Client: The target is a bacterial mRNA interferase. Its site is a patch of strands and neighbouring loops, which my minibinder meets with its first two helices and their connecting loop.

Target: MKEQFDIWLVNLNPARGTEPGKIRPSVIIQTNLLNQVGHPSTLICPITSQISEDENILRVKVDQKETGLDQDSEILVDQIRALDNRRFLEKLGKISKEKALELQEKLKALMDF

Starting binder: SEEEEILEQARELIEFLAAEIKDPDSELGSKMLKALIKKIIKLLSAVKPSKEVKELAKELKELTKEVRGKLKPKDFEELMKQIDEVINQ

Backbone model:
């Protein structure tokens, strides 16, 4: 059901340290090899509606129109989390192929791959 | 038990919804509110009818009324019908 680059509403509570908490949208970055076999957790990056003014390696901009979000938003590339599958509430949409490629490149850059 | 875990998740999400309604900095707009309320309805529908399920559904109904202005009218009507089905089962 959940697929890589889908956007889901997820429960991130309780907040931990500087990590974003609350119920918020997130994009699945986990390989479909794991998603297809029902791996009990799923890797995500959270999404925020707080738009940065400058391009940077830590953010990928996503459009409301293409994603099913309530407003234009940004993927928090460095806030990778593994979430128990029970934390996934509802599918909201999917990022475009163009934004998926940008996200993949930024993830590689953050990990020096 | 599985049913007890489902009810605990529903209680948790109802608490979060109530808190988000009161938070002026909430990022939950129309589509995310609809999705959250739909998830709570699915959880309450997934367990056998009980007094607790009815009480939680009535609480969800009142919270959904409080966010009526943030929901599209068609979505509000649909959600309210689904909540009533849980209450009246």

Consultant: Every structure and binding effect here is computed from a model of the interface, not measured.

Client: Binder Glu20 has no steady contact, while Glu27 makes a salt bridge with target Arg24 and a hydrogen bond to Ser49. Does tyrosine in place of Glu20, with lysine in place of Glu27, reduce binding?

Consultant: Yes, it reduces predicted binding. Tyr20 finds no partner, and Lys27 only grazes target Ser49. Reversing the charge near target Arg24 may contribute.

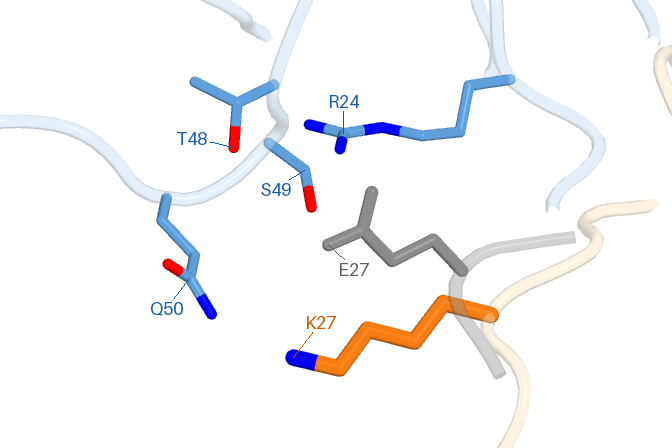
Lysine in place of Glu27 near target Arg24 and Ser49, with the old side chain gray, the new orange and the target blue. These views use one predicted model apiece and draw its polar contacts as dashes; the description keeps to bonds found in a majority of the models.

Client: Binder Ile6 lacks steady contacts, and Ser30's backbone hydrogen-bonds to target Asp70. Would lysine in place of Ile6 and proline in place of Ser30 hurt the grip?

Consultant: No, they are predicted to improve it, so both carry forward. Proline, lacking a backbone NH, rests against target Asp70 instead. It may steady the second helix's start, though neither substitution is isolated.

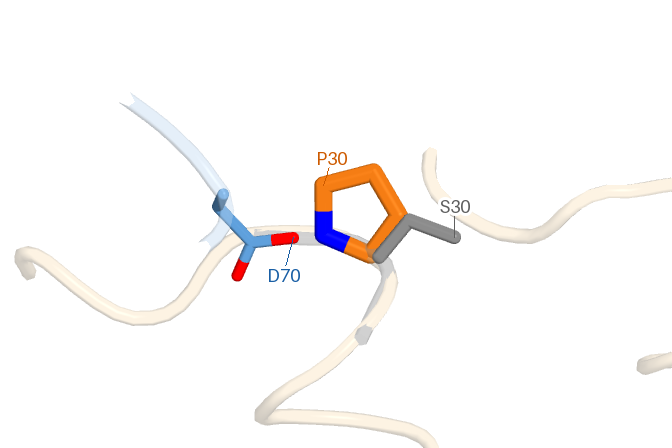
Proline in place of Ser30, beside target Asp70.

Client: Binder Leu28 touches target Ile23, and Lys42 pairs with target Glu90. Could you tell me whether tyrosine in place of Leu28, with histidine in place of Lys42, improves affinity?

Consultant: No, predicted affinity drops. Tyr28 hydrogen-bonds to target Ile23's backbone, but salt bridges to target Glu90 and Arg24 disappear, perhaps outweighing that gain.

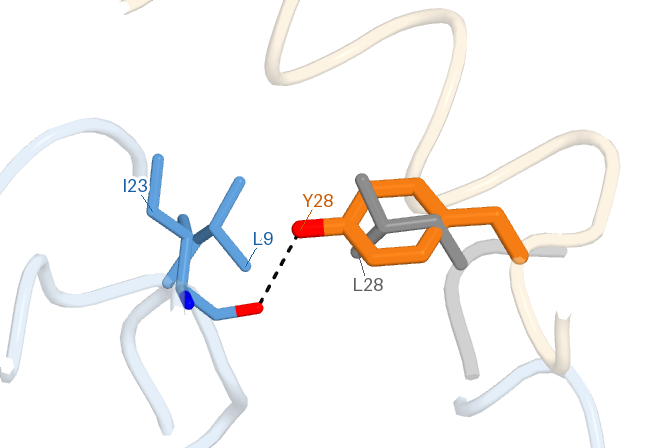
Tyrosine in place of Leu28, near target Leu9 and Ile23.

Client: Binder Phe16 lies against target Asn11, Asn13 and Ile23, and Lys31 against target Gly68 and Asp70. Does tyrosine in place of Phe16, with asparagine in place of Lys31, reduce binding?

Consultant: No, predicted binding increases, making this the best design so far. Tyr16 hydrogen-bonds to target Ile23's backbone, and Asn31 adds bonds to target Asp70 and Gly68's backbone. Either substitution could be responsible.

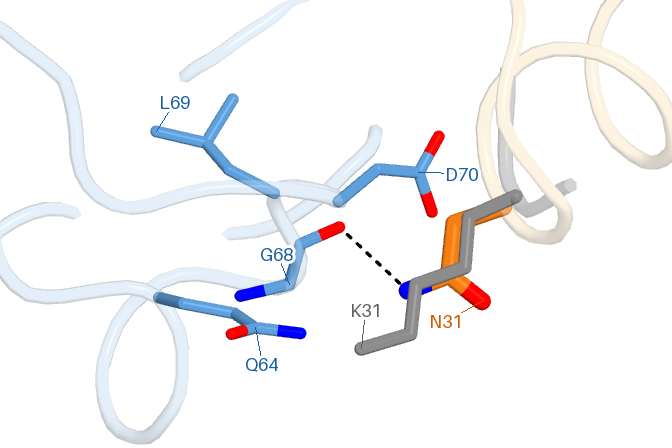
Asparagine in place of Lys31, near target Gly68 and Asp70.

Client: Binder Glu27 now lacks steady contacts, and Gly29's backbone bonds to target Asp70. Would serine in place of Glu27 and leucine in place of Gly29 hurt the grip?

Consultant: Yes, modelled binding weakens greatly. Ser27 has no partner, and Leu29 meets target Asp70 and Gln71, but hydrogen bonds to Asp70 are lost. This turn may need glycine's flexibility.

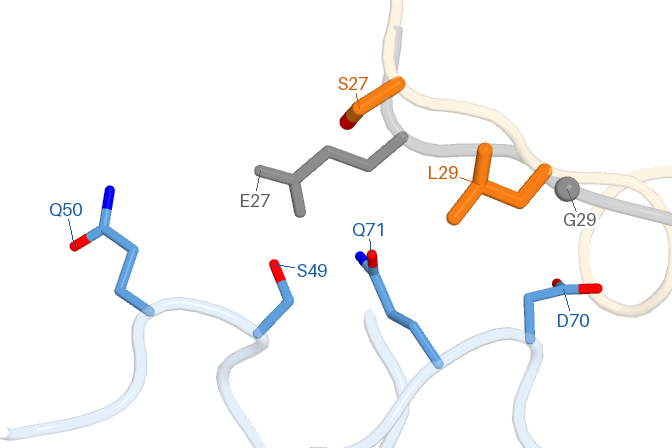
Leucine in place of Gly29 and serine in place of Glu27, near target Ser49, Asp70 and Gln71.

Client: Binder Met32 nestles against target Leu9 and Pro25, and Lys39 against target Leu89. Does arginine in place of Met32, with glutamate in place of Lys39, improve affinity?

Consultant: No, predicted affinity drops sharply, and no reliable binding arrangement emerges. Charge on a hydrophobic patch, or repulsion from target Glu90, could be why.

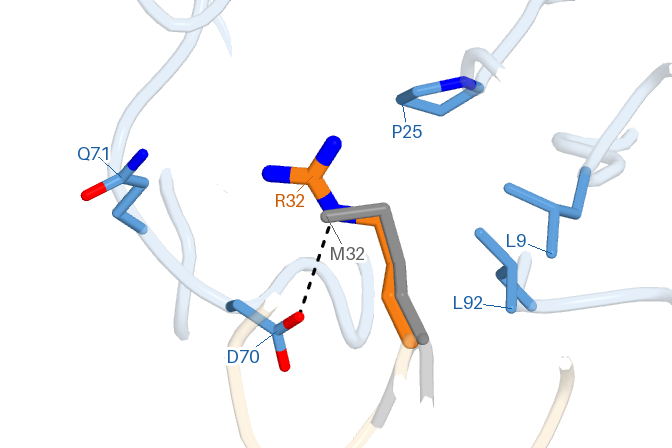
Arginine in place of Met32, with target Leu9 and Pro25.

Client: Binder Glu27 is unengaged, and Asn31 bonds to target Gly68 and Asp70. Does arginine in place of Glu27, with serine in place of Asn31, reduce binding?

Consultant: Yes, computed binding falls. Arg27 bonds to target Ser49, and Ser31 keeps the hydrogen bonds but loses packing against target Asp70. That may matter, as may binder Tyr16's lost bond to target Ile23.

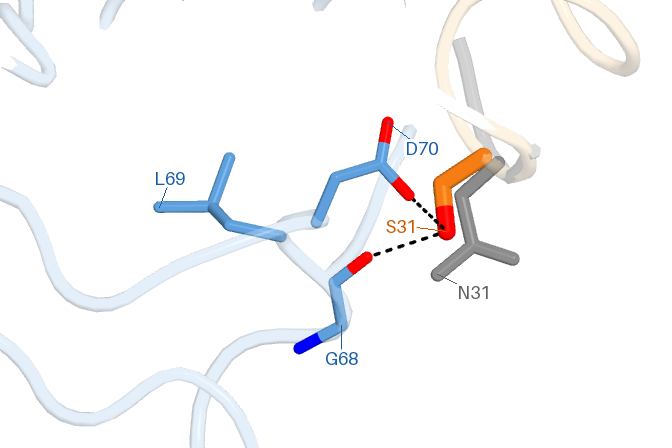
Serine in place of Asn31, near target Gly68 and Asp70.

Client: Would glutamine in place of the unengaged Glu27, with lysine in place of Pro30, which leans on target Asp70, hurt the grip?

Consultant: No, the predicted grip improves, and both substitutions are kept. Gln27 touches target Ser49, Lys30's backbone bonds to target Asp70, and binder Glu20 takes over Tyr16's bond to target Ile23. A restored backbone NH or less negative charge near Asp70 may help.

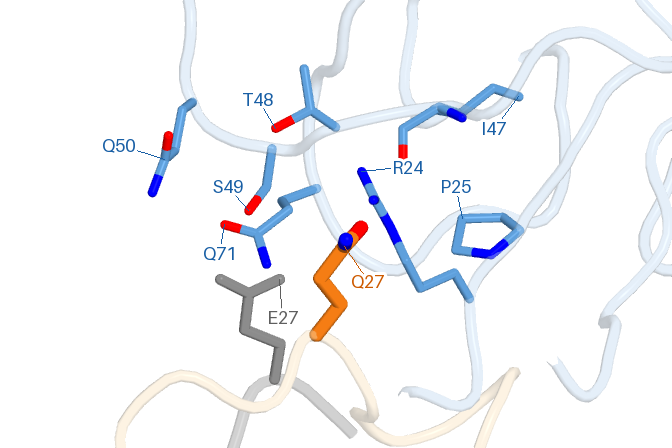
Glutamine in place of Glu27, near target Arg24 and Ser49.

Client: Binder Asp25 has no steady partner, and Gln27 touches target Ser49. Could you say whether glutamate in place of Asp25, with arginine in place of Gln27, improves affinity?

Consultant: No, predicted affinity drops steeply. Glu25 stays unengaged and Arg27 bonds to target Ser49. The first helix loses contacts with target Asn11, Asn13 and Ile23's backbone, possibly explaining part of the fall.

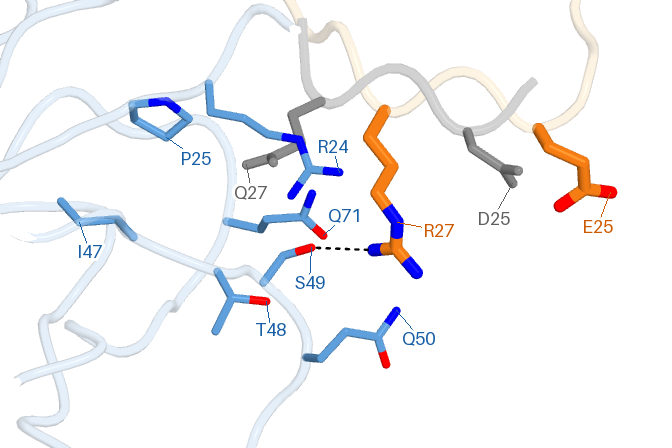
Arginine in place of Gln27 and glutamate in place of Asp25, near target Arg24 and Ser49.

Client: Binder Ala35 rests on target Glu90, and Lys39 on target Leu89. Does glycine in place of Ala35, with glutamate in place of Lys39, reduce binding?

Consultant: Yes, predicted binding falls greatly, and the mutant cannot be placed with confidence. Glycine may loosen the helix, and glutamate may repel target Glu90.

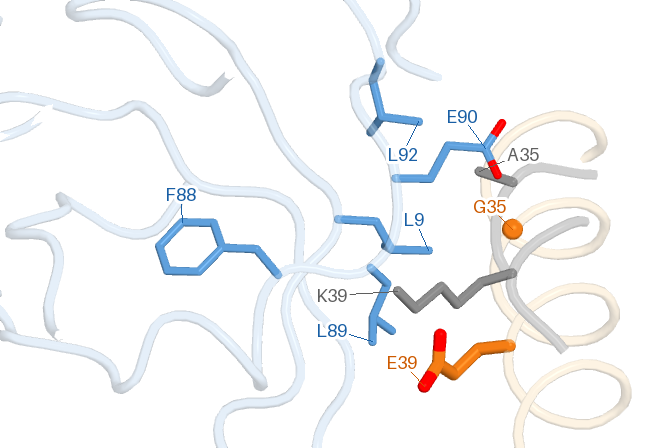
Glutamate in place of Lys39 and glycine in place of Ala35, with target Leu89 and Glu90.

Client: Binder Met32 now touches target Leu9, Pro25, Asp70 and Leu92, while Lys39 meets target Leu89. Would asparagine in place of Met32 and histidine in place of Lys39 hurt the grip?

Consultant: Yes, binding is expected to weaken severely. His39 engages target Leu89 and Glu90, but Asn32 packs only against target Leu9. Lost hydrophobic contact probably contributes.

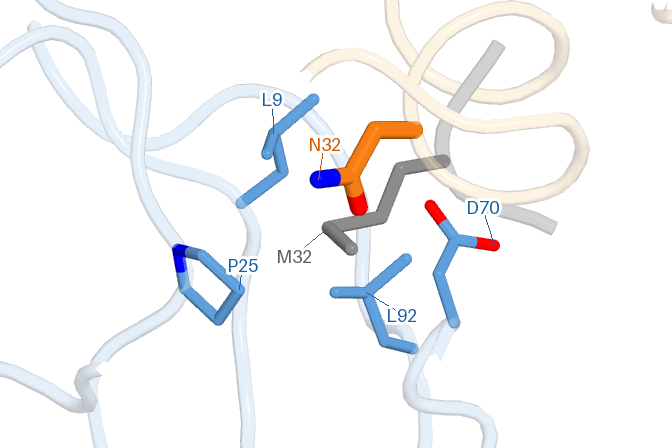
Asparagine in place of Met32, near target Leu9, Pro25 and Leu92.

Client: Binder Lys30's backbone bonds to target Asp70, and Lys39 touches target Leu89. Does proline in place of Lys30, with histidine in place of Lys39, improve affinity?

Consultant: No, modelled affinity drops. His39 bonds to target Leu89's backbone, but Pro30 trades the hydrogen bond to target Asp70 for packing, perhaps a poor exchange here.

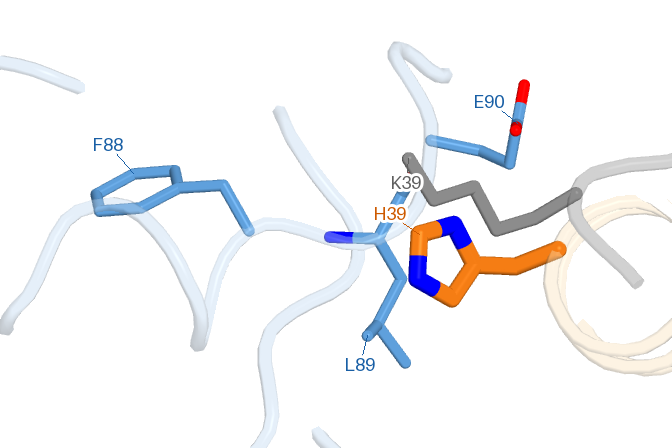
Histidine in place of Lys39, near target Leu89 and Glu90.

Client: Binder Gln27 meets target Ser49, and Met32 covers the patch around target Leu9. Does aspartate in place of Gln27, with asparagine in place of Met32, reduce binding?

Consultant: Yes, it reduces predicted binding. Asp27 bonds to target Ser49 and Asn32 to target Asp70, apparently without compensating for lost packing on target Pro25 and Leu92.

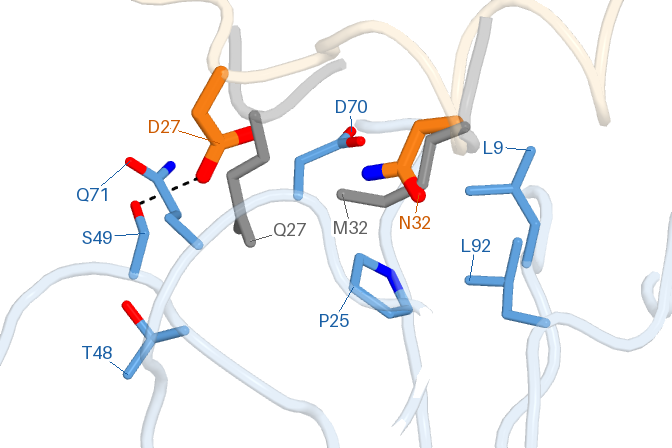
Asparagine in place of Met32 and aspartate in place of Gln27, near target Leu9, Ser49 and Asp70.

Client: Would asparagine in place of Met32 on that patch, with serine in place of Ala46, which lacks steady contacts, hurt the grip?

Consultant: Yes, computed binding weakens greatly. Ser46 gains no partner, and Asn32 again misses target Pro25 and Leu92, suggesting that this position needs a longer, nonpolar side chain.

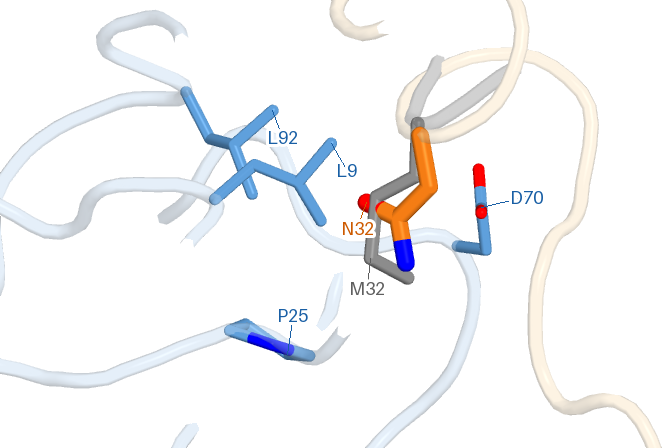
Asparagine in place of Met32, near target Pro25, Asp70 and Leu92.

Client: Binder Ala35 touches target Glu90, with which Lys42 forms a salt bridge. Could you tell me whether leucine in place of Ala35, with glutamine in place of Lys42, improves affinity?

Consultant: No, predicted affinity drops. Leu35 keeps the contact, but Gln42 only brushes target Glu90. Losing the charge pair is a plausible cause.

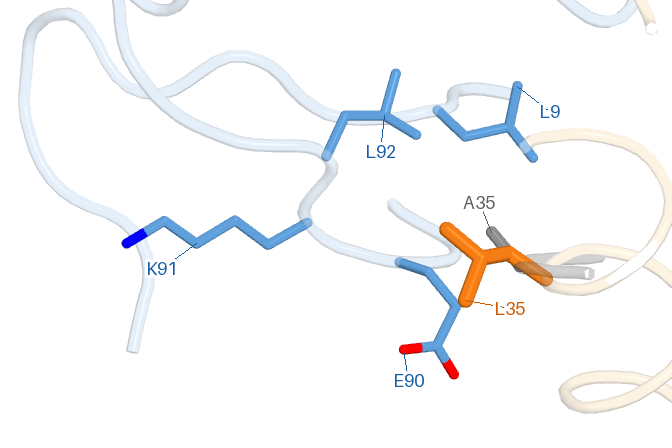
Leucine in place of Ala35, near target Leu9 and Glu90.

Client: Does glutamate in place of the unengaged Asp25, with phenylalanine in place of Met32 on the target's Leu9 patch, reduce binding?

Consultant: Yes, modelled binding falls sharply. Glu25 remains unengaged, and Phe32 touches target Leu9 and Ile23 but loses Pro25 and Leu92. A rigid ring may fit poorly, although Glu25 also appears in an earlier steep decline.

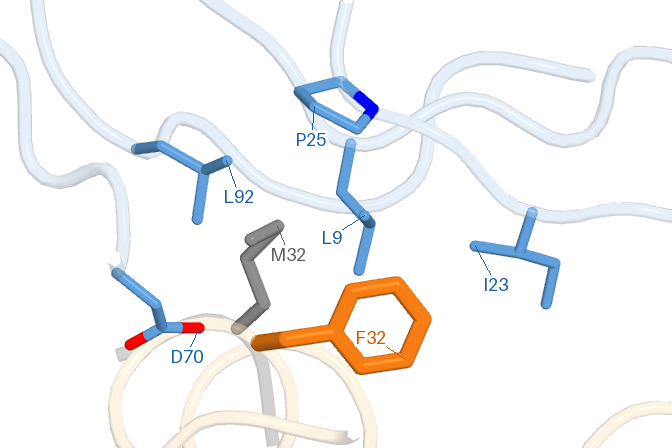
Phenylalanine in place of Met32, near target Leu9, Ile23 and Pro25.

Client: Binder Gln27 touches target Ser49, and Lys39 target Leu89. Would aspartate in place of Gln27 and histidine in place of Lys39 hurt the grip?

Consultant: Yes, predicted binding weakens. His39 bonds to target Leu89 and Glu90, but Asp27 has no steady partner. Lost contacts with target Asn11, Asn13 and Ser49 may outweigh the gains.

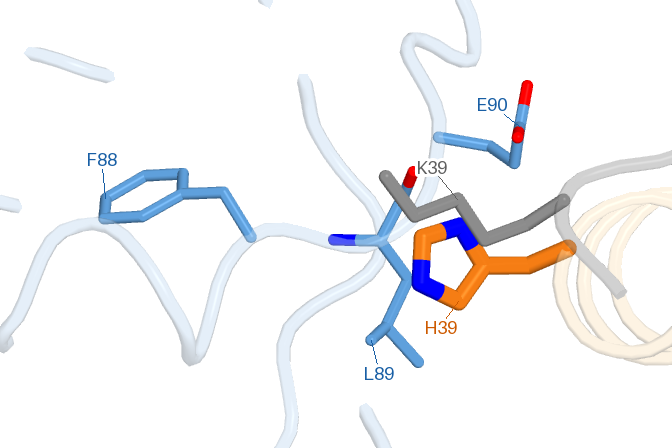
Histidine in place of Lys39, beside target Phe88, Leu89 and Glu90.

Client: Which design is best overall?

Consultant: The mutant with Lys6, Tyr16, Gln27, Lys30 and Asn31. It is predicted to bind far better than the start, with a confidently modelled interface.

Final binder: SEEEEKLEQARELIEYLAAEIKDPDSQLGKNMLKALIKKIIKLLSAVKPSKEVKELAKELKELTKEVRGKLKPKDFEELMKQIDEVINQ

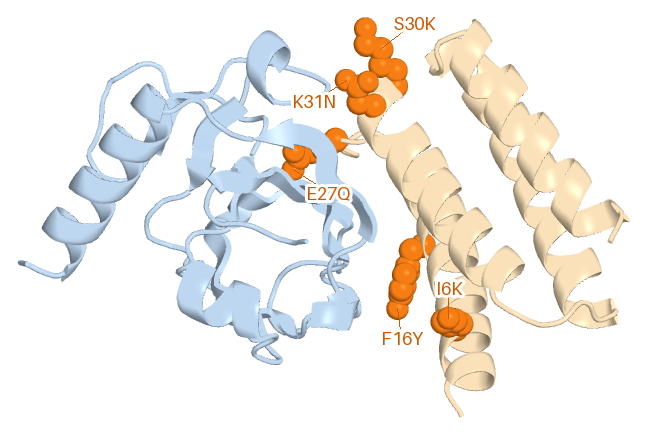
The final complex, with the target pale blue, the binder pale orange and side chains differing from the start as orange spheres.

Client: What does this target want from a binder?

Consultant: The predictions favor a helix start whose backbone bonds to target Asp70, using binder Gly29, Lys30, Asn31 and Met32, with Asn31's side chain adding a bond. Flexible, nonpolar Met32 covers target Leu9, Pro25 and Leu92. Further along, small Ala35 and positive Lys39 and Lys42 suit target Leu89 and Glu90. Elsewhere, aromatic Tyr16 lies against target Ile23, and neutral, polar Gln27 against target Ser49.

Because substitutions come in pairs, individual preferences remain inferences. On the binder, the predictions discourage bulk at 29, polar or aromatic replacements at 32, glutamate or histidine at 39, and losing the positive charge at 42. Extra hydrogen bonds do not appear to make up for lost hydrophobic packing.